Researcher: How does an antibody Fv hold a surface where greasy side chains sit among charges? This site on an ACB domain-containing protein combines acid-rich helices with a loop bearing tryptophan and valine.

Target: MSNDFEAAAAEVKTFTKKPTDGELLELYGLYKQATSGENTSSQPWAVQMEARAKWDAWTANKGKSQDAAKAEYVALVNKLKPSYA

Starting design: VH: EVQLQESGPSLVKPSQTLSLTCSVTGDSVKNDGWSWIRKFPGNKLEYMGYIDNKDNTYYHPSLKSRISITRDTSKNQHYLQLSSVTTEDTATYYCANDDKPYWGEGTLVTVSA VL: DIVLTQSPATLSVTPGDSVSLSCRASQSLSYFLHWYQQKSHESPRLLIKYLIIPESGIPSRFSGSGSGTDFTLSINSVETEDFGMYFCQQAKTLPFTFGGGTKLEIK

Backbone model:
Amino acid sequence: MSNDFEAAAAEVKTFTKKPTDGELLELYGLYKQATSGENTSSQPWAVQMEARAKWDAWTANKGKSQDAAKAEYVALVNKLKPSYA
Amino acid sequence: EVQLQESGPSLVKPSQTLSLTCSVTGDSVKNDGWSWIRKFPGNKLEYMGYIDNKDNTYYHPSLKSRISITRDTSKNQHYLQLSSVTTEDTATYYCANDDKPYWGEGTLVTVSA
Amino acid sequence: DIVLTQSPATLSVTPGDSVSLSCRASQSLSYFLHWYQQKSHESPRLLIKYLIIPESGIPSRFSGSGSGTDFTLSINSVETEDFGMYFCQQAKTLPFTFGGGTKLEIK
């Protein structure tokens, strides 16, 4: 449900404690799959360290529909709320 | 499937230059970053350096005066040269590509008088 | 250089046990940590990249966690094929560095 997805994305911005960098990376990958679909961009070389990490996190969601990625994003945000909201 | 295979002499005398080749077979790689890593006796791993698709190189500071990493794209090969070797350079040498989960099979190089 | 300290050096378990392998860094890594497996007579293979991203084909019993300087590779219900060496690698700054490894062996 795109309304639930947009609400979850807004809620992450209101967290009072910062999730771990690994949790934020997972959220990023799902967000990109949800909004842009499957990653078709060129893979960065690993010395572009942050760019490569983000590329890999997005690509880890290969095969998921945008709607499935939205649902997983919402589920992850709900899992994180008790710790960070 | 991509295969990485190191080749070169298994025995090198002190003060000589160690020269190794990494050959790539199978599918083309999309990412052109090539690394050399060595594993010493006792399981200590050392990242030696890389070469990219613009021939930019990085070398570990402790090796900088002795190491050269080069490539030949027409042969799909990458090369390691390590000059002035000593017995402390005895190790298994691996090549790796950033796009592939497995390193090469590795080649043991022994430096002995 | 960033120093990685892995513990324990050796971990003896029975298949079916769940285990955790520790990697501690001398400075904060964010998510710039990889885990490798090397079985006897095989080359190293990447298991988990950037702390949490399993490589394609890695069984779901493997997972990575941690933050800051303390990182864990977890294996839920070890199988006989899992015995071997495990290395962590930091990918934050050059030169990339590796931990000393944990040997996972059958009890």

Modeller: It must cover the nonpolar patches without stranding charges. All structures and binding effects here are computed, not measured. Numbering is sequential along each chain, and the starting design is our first reference.

Researcher: Light Phe32 in CDR-L1 rests against target Met49 and Glu50, while light Ala91 in CDR-L3 grazes Met49. Is Phe32Gly+Ala91Val expected to keep, gain or lose binding?

Modeller: It is predicted to gain, and becomes the reference. Both new residues only brush Met49, but light Lys92 now meets it in place of light Phe96, and light Ile52 reaches target Gly22. Removing the ring may let the loops resettle, though neither mutation can be credited alone.

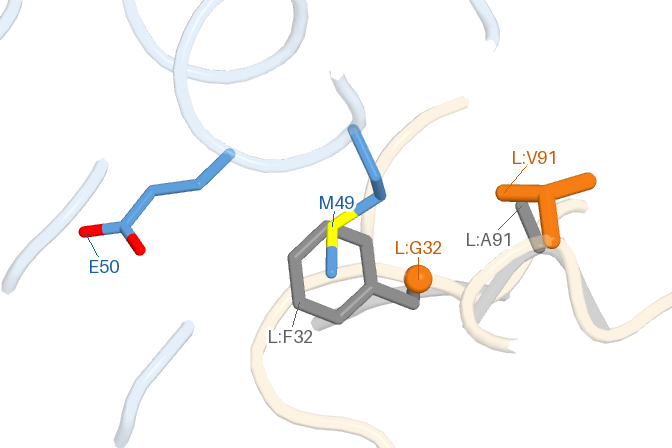
Light Phe32Gly+Ala91Val beside target Met49 and Glu50, with old side chains gray, new ones orange and target residues blue. These views use one predicted model apiece and draw its polar contacts as dashes; the description keeps to bonds found in a majority of the models.

Researcher: Light Ile52 in CDR-L2 lies against target Gly22 and Glu26. Does Ile52Pro lose or gain predicted affinity?

Modeller: It loses. Proline retains both contacts, so these don't explain the drop; its constrained backbone may suit the loop poorly.

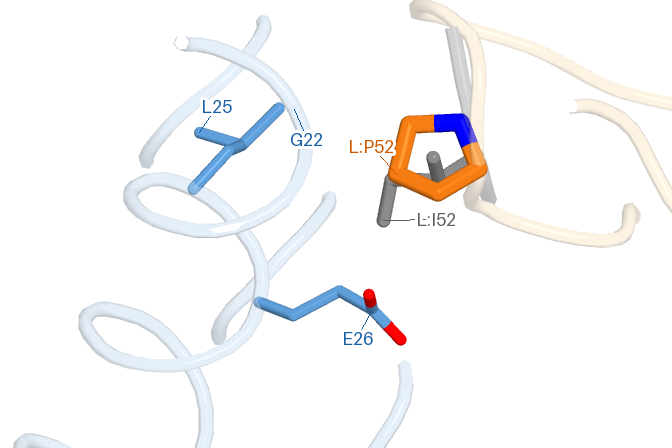
Light Ile52Pro with target Gly22, Leu25 and Glu26.

Researcher: Light Lys49, a framework residue, forms a salt bridge with target Asp56. Would you expect Lys49Asn to loosen the hold?

Modeller: Yes, the modelled hold loosens. Asparagine hardly reaches Asp56, and light Ile52 loses target Glu26. A short, neutral side chain apparently cannot replace the charge pair.

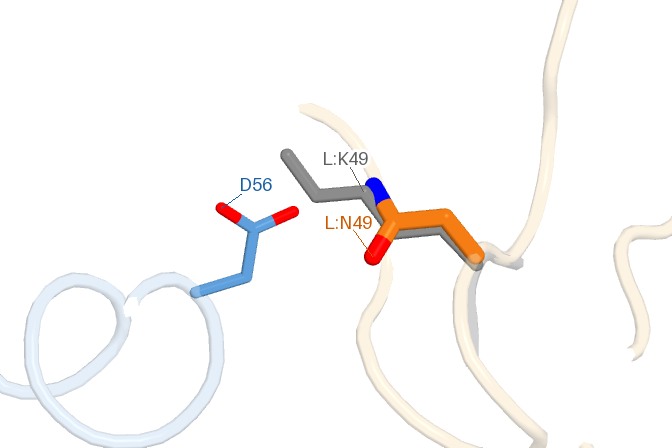
Light Lys49Asn with target Asp56.

Researcher: Heavy Asn53 in CDR-H2 has no steady contact, while light Ile52 covers target Gly22 and Glu26. Does heavy Asn53Thr+light Ile52Asn weaken or strengthen the grip?

Modeller: The predicted grip weakens. Thr53 stays out of contact and Asn52 merely skims Glu26. Lost nonpolar packing is a plausible cause, but the mutations aren't separated.

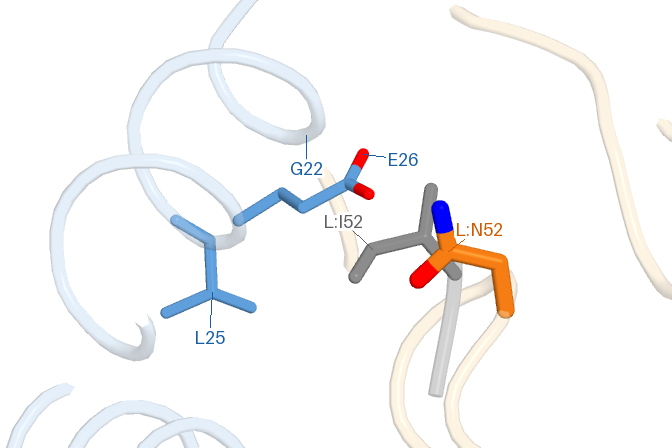
Light Ile52Asn with target Gly22, Leu25 and Glu26.

Researcher: Light Val91 just brushes target Met49. In which direction does Val91Phe push binding?

Modeller: Downward, in the prediction. The ring reaches target Ala46, but heavy Tyr50 loses target Val47. The added bulk may disturb the neighbouring heavy chain's fit.

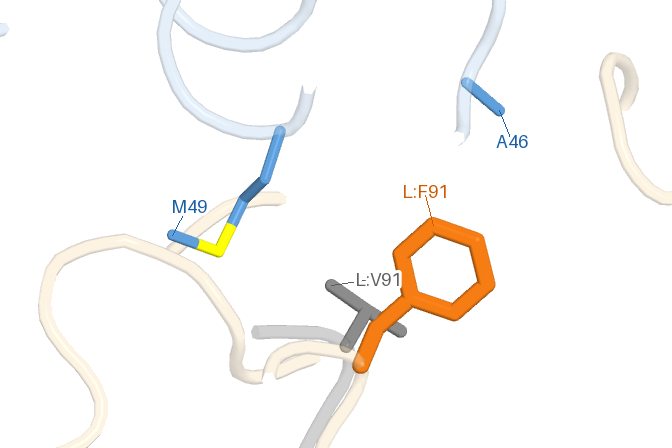
Light Val91Phe with target Ala46 and Met49.

Researcher: Heavy Asn53 lacks a steady partner, and light Leu29 in CDR-L1 grazes target Met49. Should heavy Asn53Gly+light Leu29Phe keep, gain or lose binding?

Modeller: It is predicted to lose. Gly53 makes no steady contact, Phe29 only skims target Asp21, and heavy Tyr50 again leaves Val47. Either mutation might shift a loop.

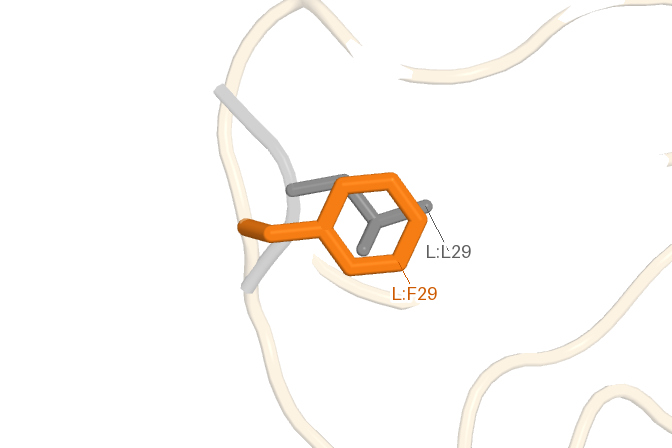
Light Leu29Phe, with no target residue near enough to draw.

Researcher: Light Tyr50 in CDR-L2 lies across target Met49, Arg52, Ala53 and Asp56. Does Tyr50Asp lose or gain affinity against the reference?

Modeller: Computed affinity falls. Aspartate touches only Ala53 and Asp56, and light Lys49 loses its salt bridge. Reduced coverage probably hurts, compounded by placing one negative charge beside another.

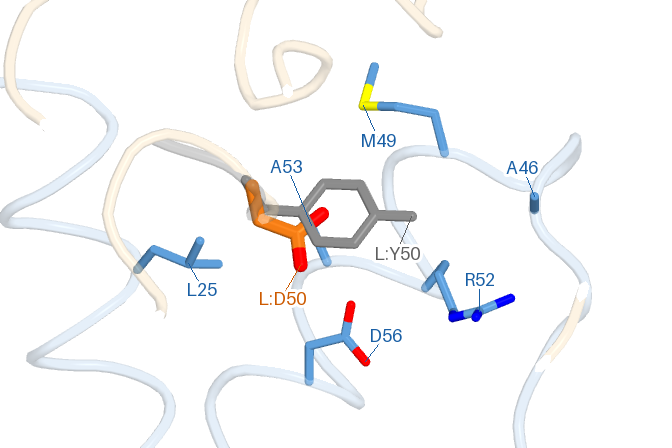
Light Tyr50Asp with target Met49, Arg52, Ala53 and Asp56.

Researcher: Light Leu51, also in CDR-L2, sits against target Asp21 and Gly22. Would Leu51Lys loosen the hold?

Modeller: Yes, the predicted hold is far looser. No reliable binding pose emerges, so the contacts offer no explanation. A nearby acid evidently doesn't guarantee that lysine fits.

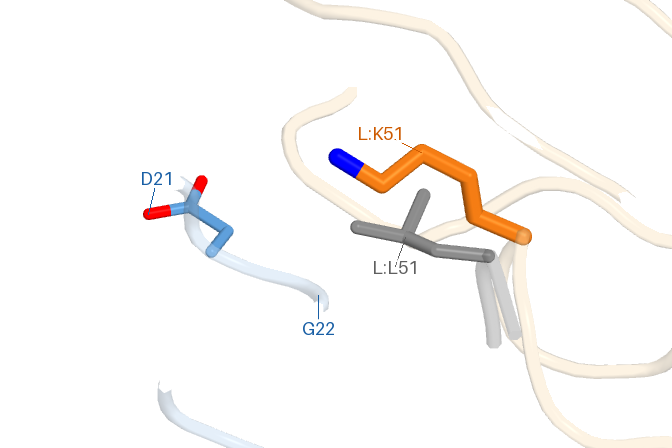
Light Leu51Lys with target Asp21 and Gly22.

Researcher: Light Tyr50 spans target Met49, Arg52, Ala53 and Asp56. Does Tyr50Gly weaken or strengthen the grip?

Modeller: It greatly weakens the modelled grip. Glycine gives up all those contacts and scarcely reaches target Leu25, though light Ile53 picks up target Ala60. No charge is introduced, which suggests the ring's packing itself matters.

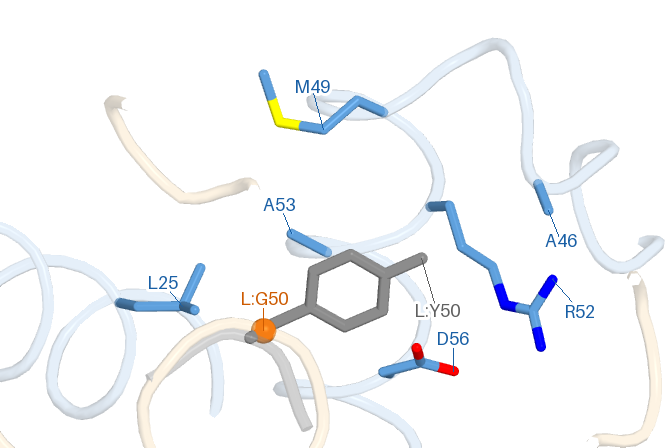
Light Tyr50Gly with target Leu25, Met49, Arg52, Ala53 and Asp56.

Researcher: Light Ser30 in CDR-L1 makes only glancing contact with target Asp21 and Met49. Which way does Ser30Leu push binding?

Modeller: Upward, by prediction, and this design becomes the reference. Leucine settles against target Met49 and Glu50, probably covering methionine and the glutamate's carbon stem better than serine can.

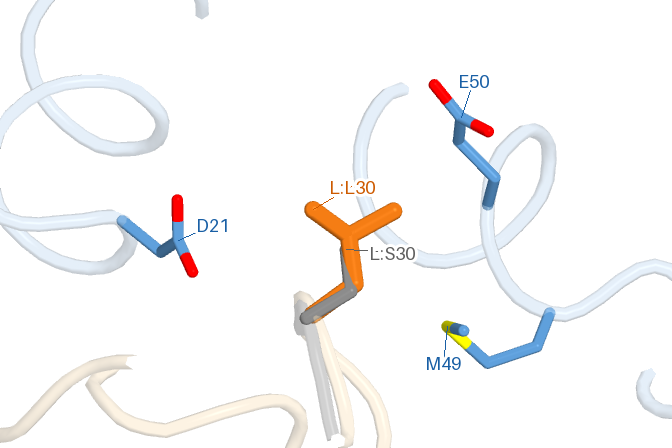
Light Ser30Leu with target Asp21, Met49 and Glu50.

Researcher: In this reference, light Tyr50 covers target Arg52, Ala53 and Asp56. Is Tyr50Asn expected to keep, gain or lose binding?

Modeller: It is expected to lose. Only the Ala53 contact survives, and light Lys49's salt bridge disappears. Since neutral asparagine also breaks that bridge, the ring may help position it.

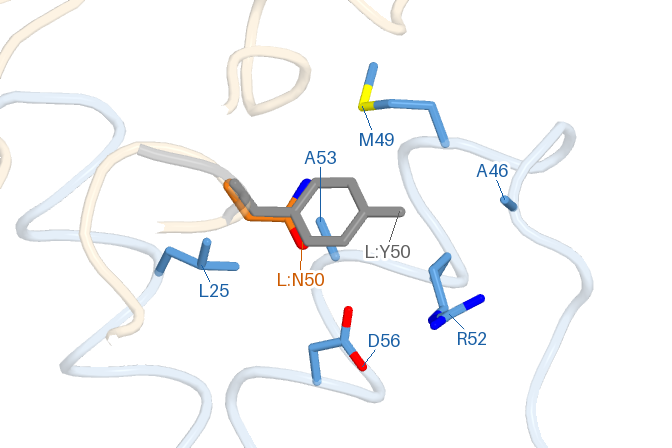
Light Tyr50Asn with target Arg52, Ala53 and Asp56.

Researcher: Heavy Lys30 in CDR-H1 has no steady target contact. Does Lys30Ala lose or gain affinity?

Modeller: Predicted affinity is about the same, so the reference stands. Alanine has no steady contact either, and heavy Asn53 replaces heavy Tyr50 against target Trp45, seemingly an even exchange.

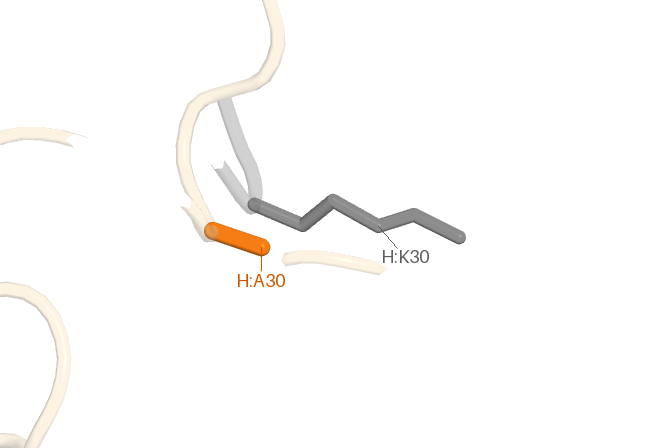
Heavy Lys30Ala, with no target residue within drawing range.

Researcher: Light Tyr31 in CDR-L1 touches target Asp21, Leu25, Glu50 and Ala53; light Tyr50 touches Arg52, Ala53 and Asp56. Would Tyr31Trp+Tyr50Phe loosen the hold?

Modeller: No, the computed hold is essentially unchanged, and we keep the tyrosines. Trp31 adds target Lys54 and a hydrogen bond to Asp21's backbone, while Phe50 adds Met49. These extra contacts bring no net benefit. Tyr50's hydroxyl may be dispensable, unless the mutations offset each other.

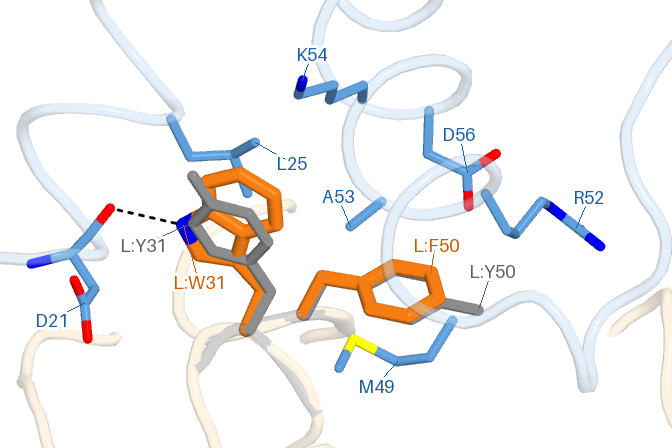
Light Tyr31Trp+Tyr50Phe with target Asp21, Leu25, Met49, Arg52, Ala53, Lys54 and Asp56.

Researcher: Light Leu30 lies on target Met49 and Glu50, and light Gly32 grazes Met49. Does Leu30Arg+Gly32Met weaken or strengthen the grip?

Modeller: The predicted grip is much weaker. Arg30 forms salt bridges with target Asp21 and Glu50 but leaves Met49, and Met32 meets Glu50. In CDR-H3, heavy Asp99 loses its hydrogen bonds to target Ala46 and Arg52, and heavy Asp98 takes over its salt bridge to Arg52. Lost packing or crowding could be responsible; the pair leaves that open.

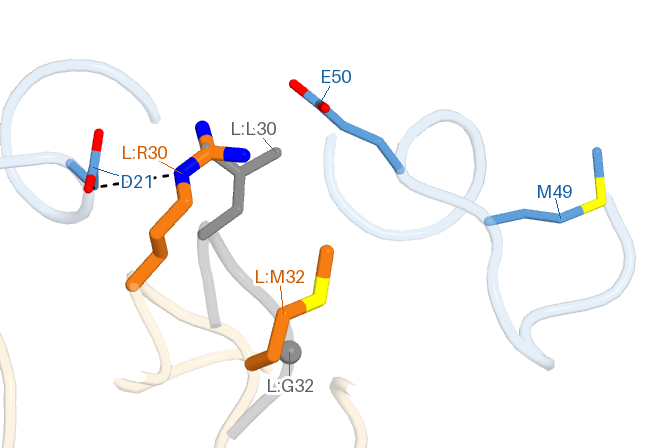
Light Leu30Arg+Gly32Met with target Asp21, Met49 and Glu50.

Researcher: Light Lys92 in CDR-L3 leans on target Met49. In which direction does Lys92Arg push binding?

Modeller: Predicted binding stays roughly level, and lysine remains. Arginine also leans on Met49, presumably offering a similar carbon stem.

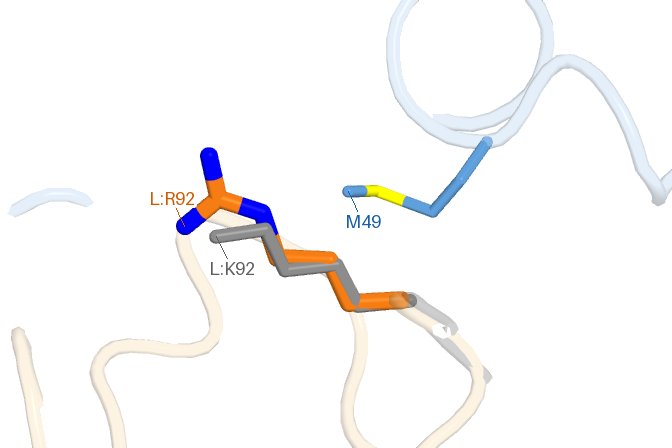
Light Lys92Arg with target Met49.

Researcher: Heavy Gly33 in CDR-H1 has no steady contact. Should Gly33Leu keep, gain or lose binding?

Modeller: It is predicted to gain, and is carried forward. Leucine nestles against target Trp45 and Val47, likely filling space beside that greasy loop. Heavy Asn53 replaces heavy Tyr50 on Trp45, and heavy Asp99 now packs against Ala46.

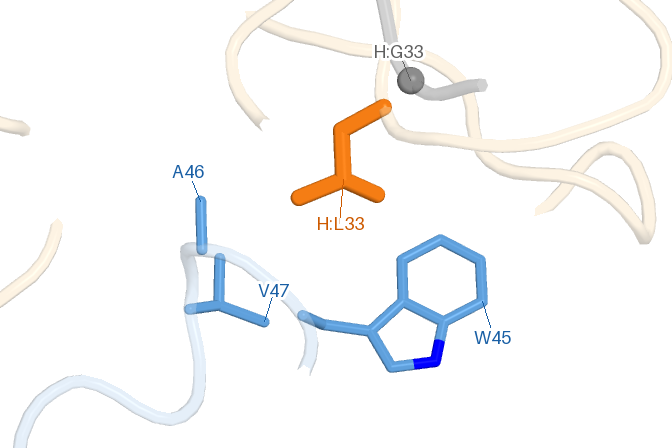
Heavy Gly33Leu with target Trp45, Ala46 and Val47.

Researcher: Which design is best overall?

Modeller: The one combining light Ser30Leu+Phe32Gly+Ala91Val with heavy Gly33Leu. Its predicted binding is far better than the starting design's, with a confidently modelled interface.

Final design: VH: EVQLQESGPSLVKPSQTLSLTCSVTGDSVKNDLWSWIRKFPGNKLEYMGYIDNKDNTYYHPSLKSRISITRDTSKNQHYLQLSSVTTEDTATYYCANDDKPYWGEGTLVTVSA VL: DIVLTQSPATLSVTPGDSVSLSCRASQSLLYGLHWYQQKSHESPRLLIKYLIIPESGIPSRFSGSGSGTDFTLSINSVETEDFGMYFCQQVKTLPFTFGGGTKLEIK

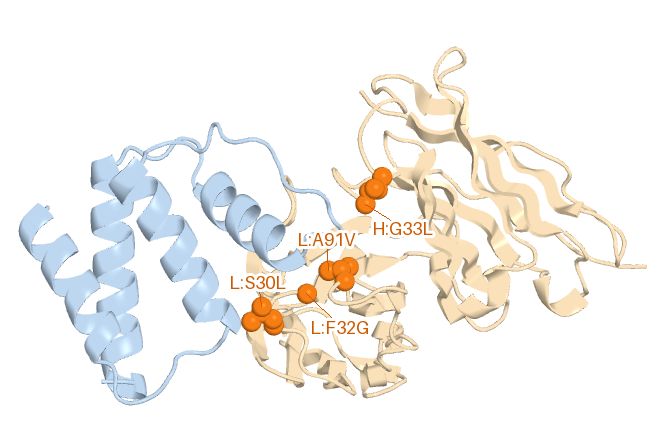
The final complex, with the target pale blue, the binder pale orange and the changed side chains as orange spheres.

Researcher: What does this target want from a binder?

Modeller: The predictions favor leucine on its exposed nonpolar patches: heavy position 33 against target Trp45 and Val47, and light 30 against Met49 and Glu50. They favor aromatic rings at light 31 and 50 across the helices, with light Leu51 and Ile52 beside target Gly22. The modelled salt bridges worth preserving join light Lys49 to target Asp56 and heavy Asp99 to target Arg52.

They disfavor small replacements at light 50, phenylalanine at light 91, proline at light 52 and lysine at light 51, and tentatively favor leaving light 32 small. Adding positive charge simply because the target is acidic finds no support here.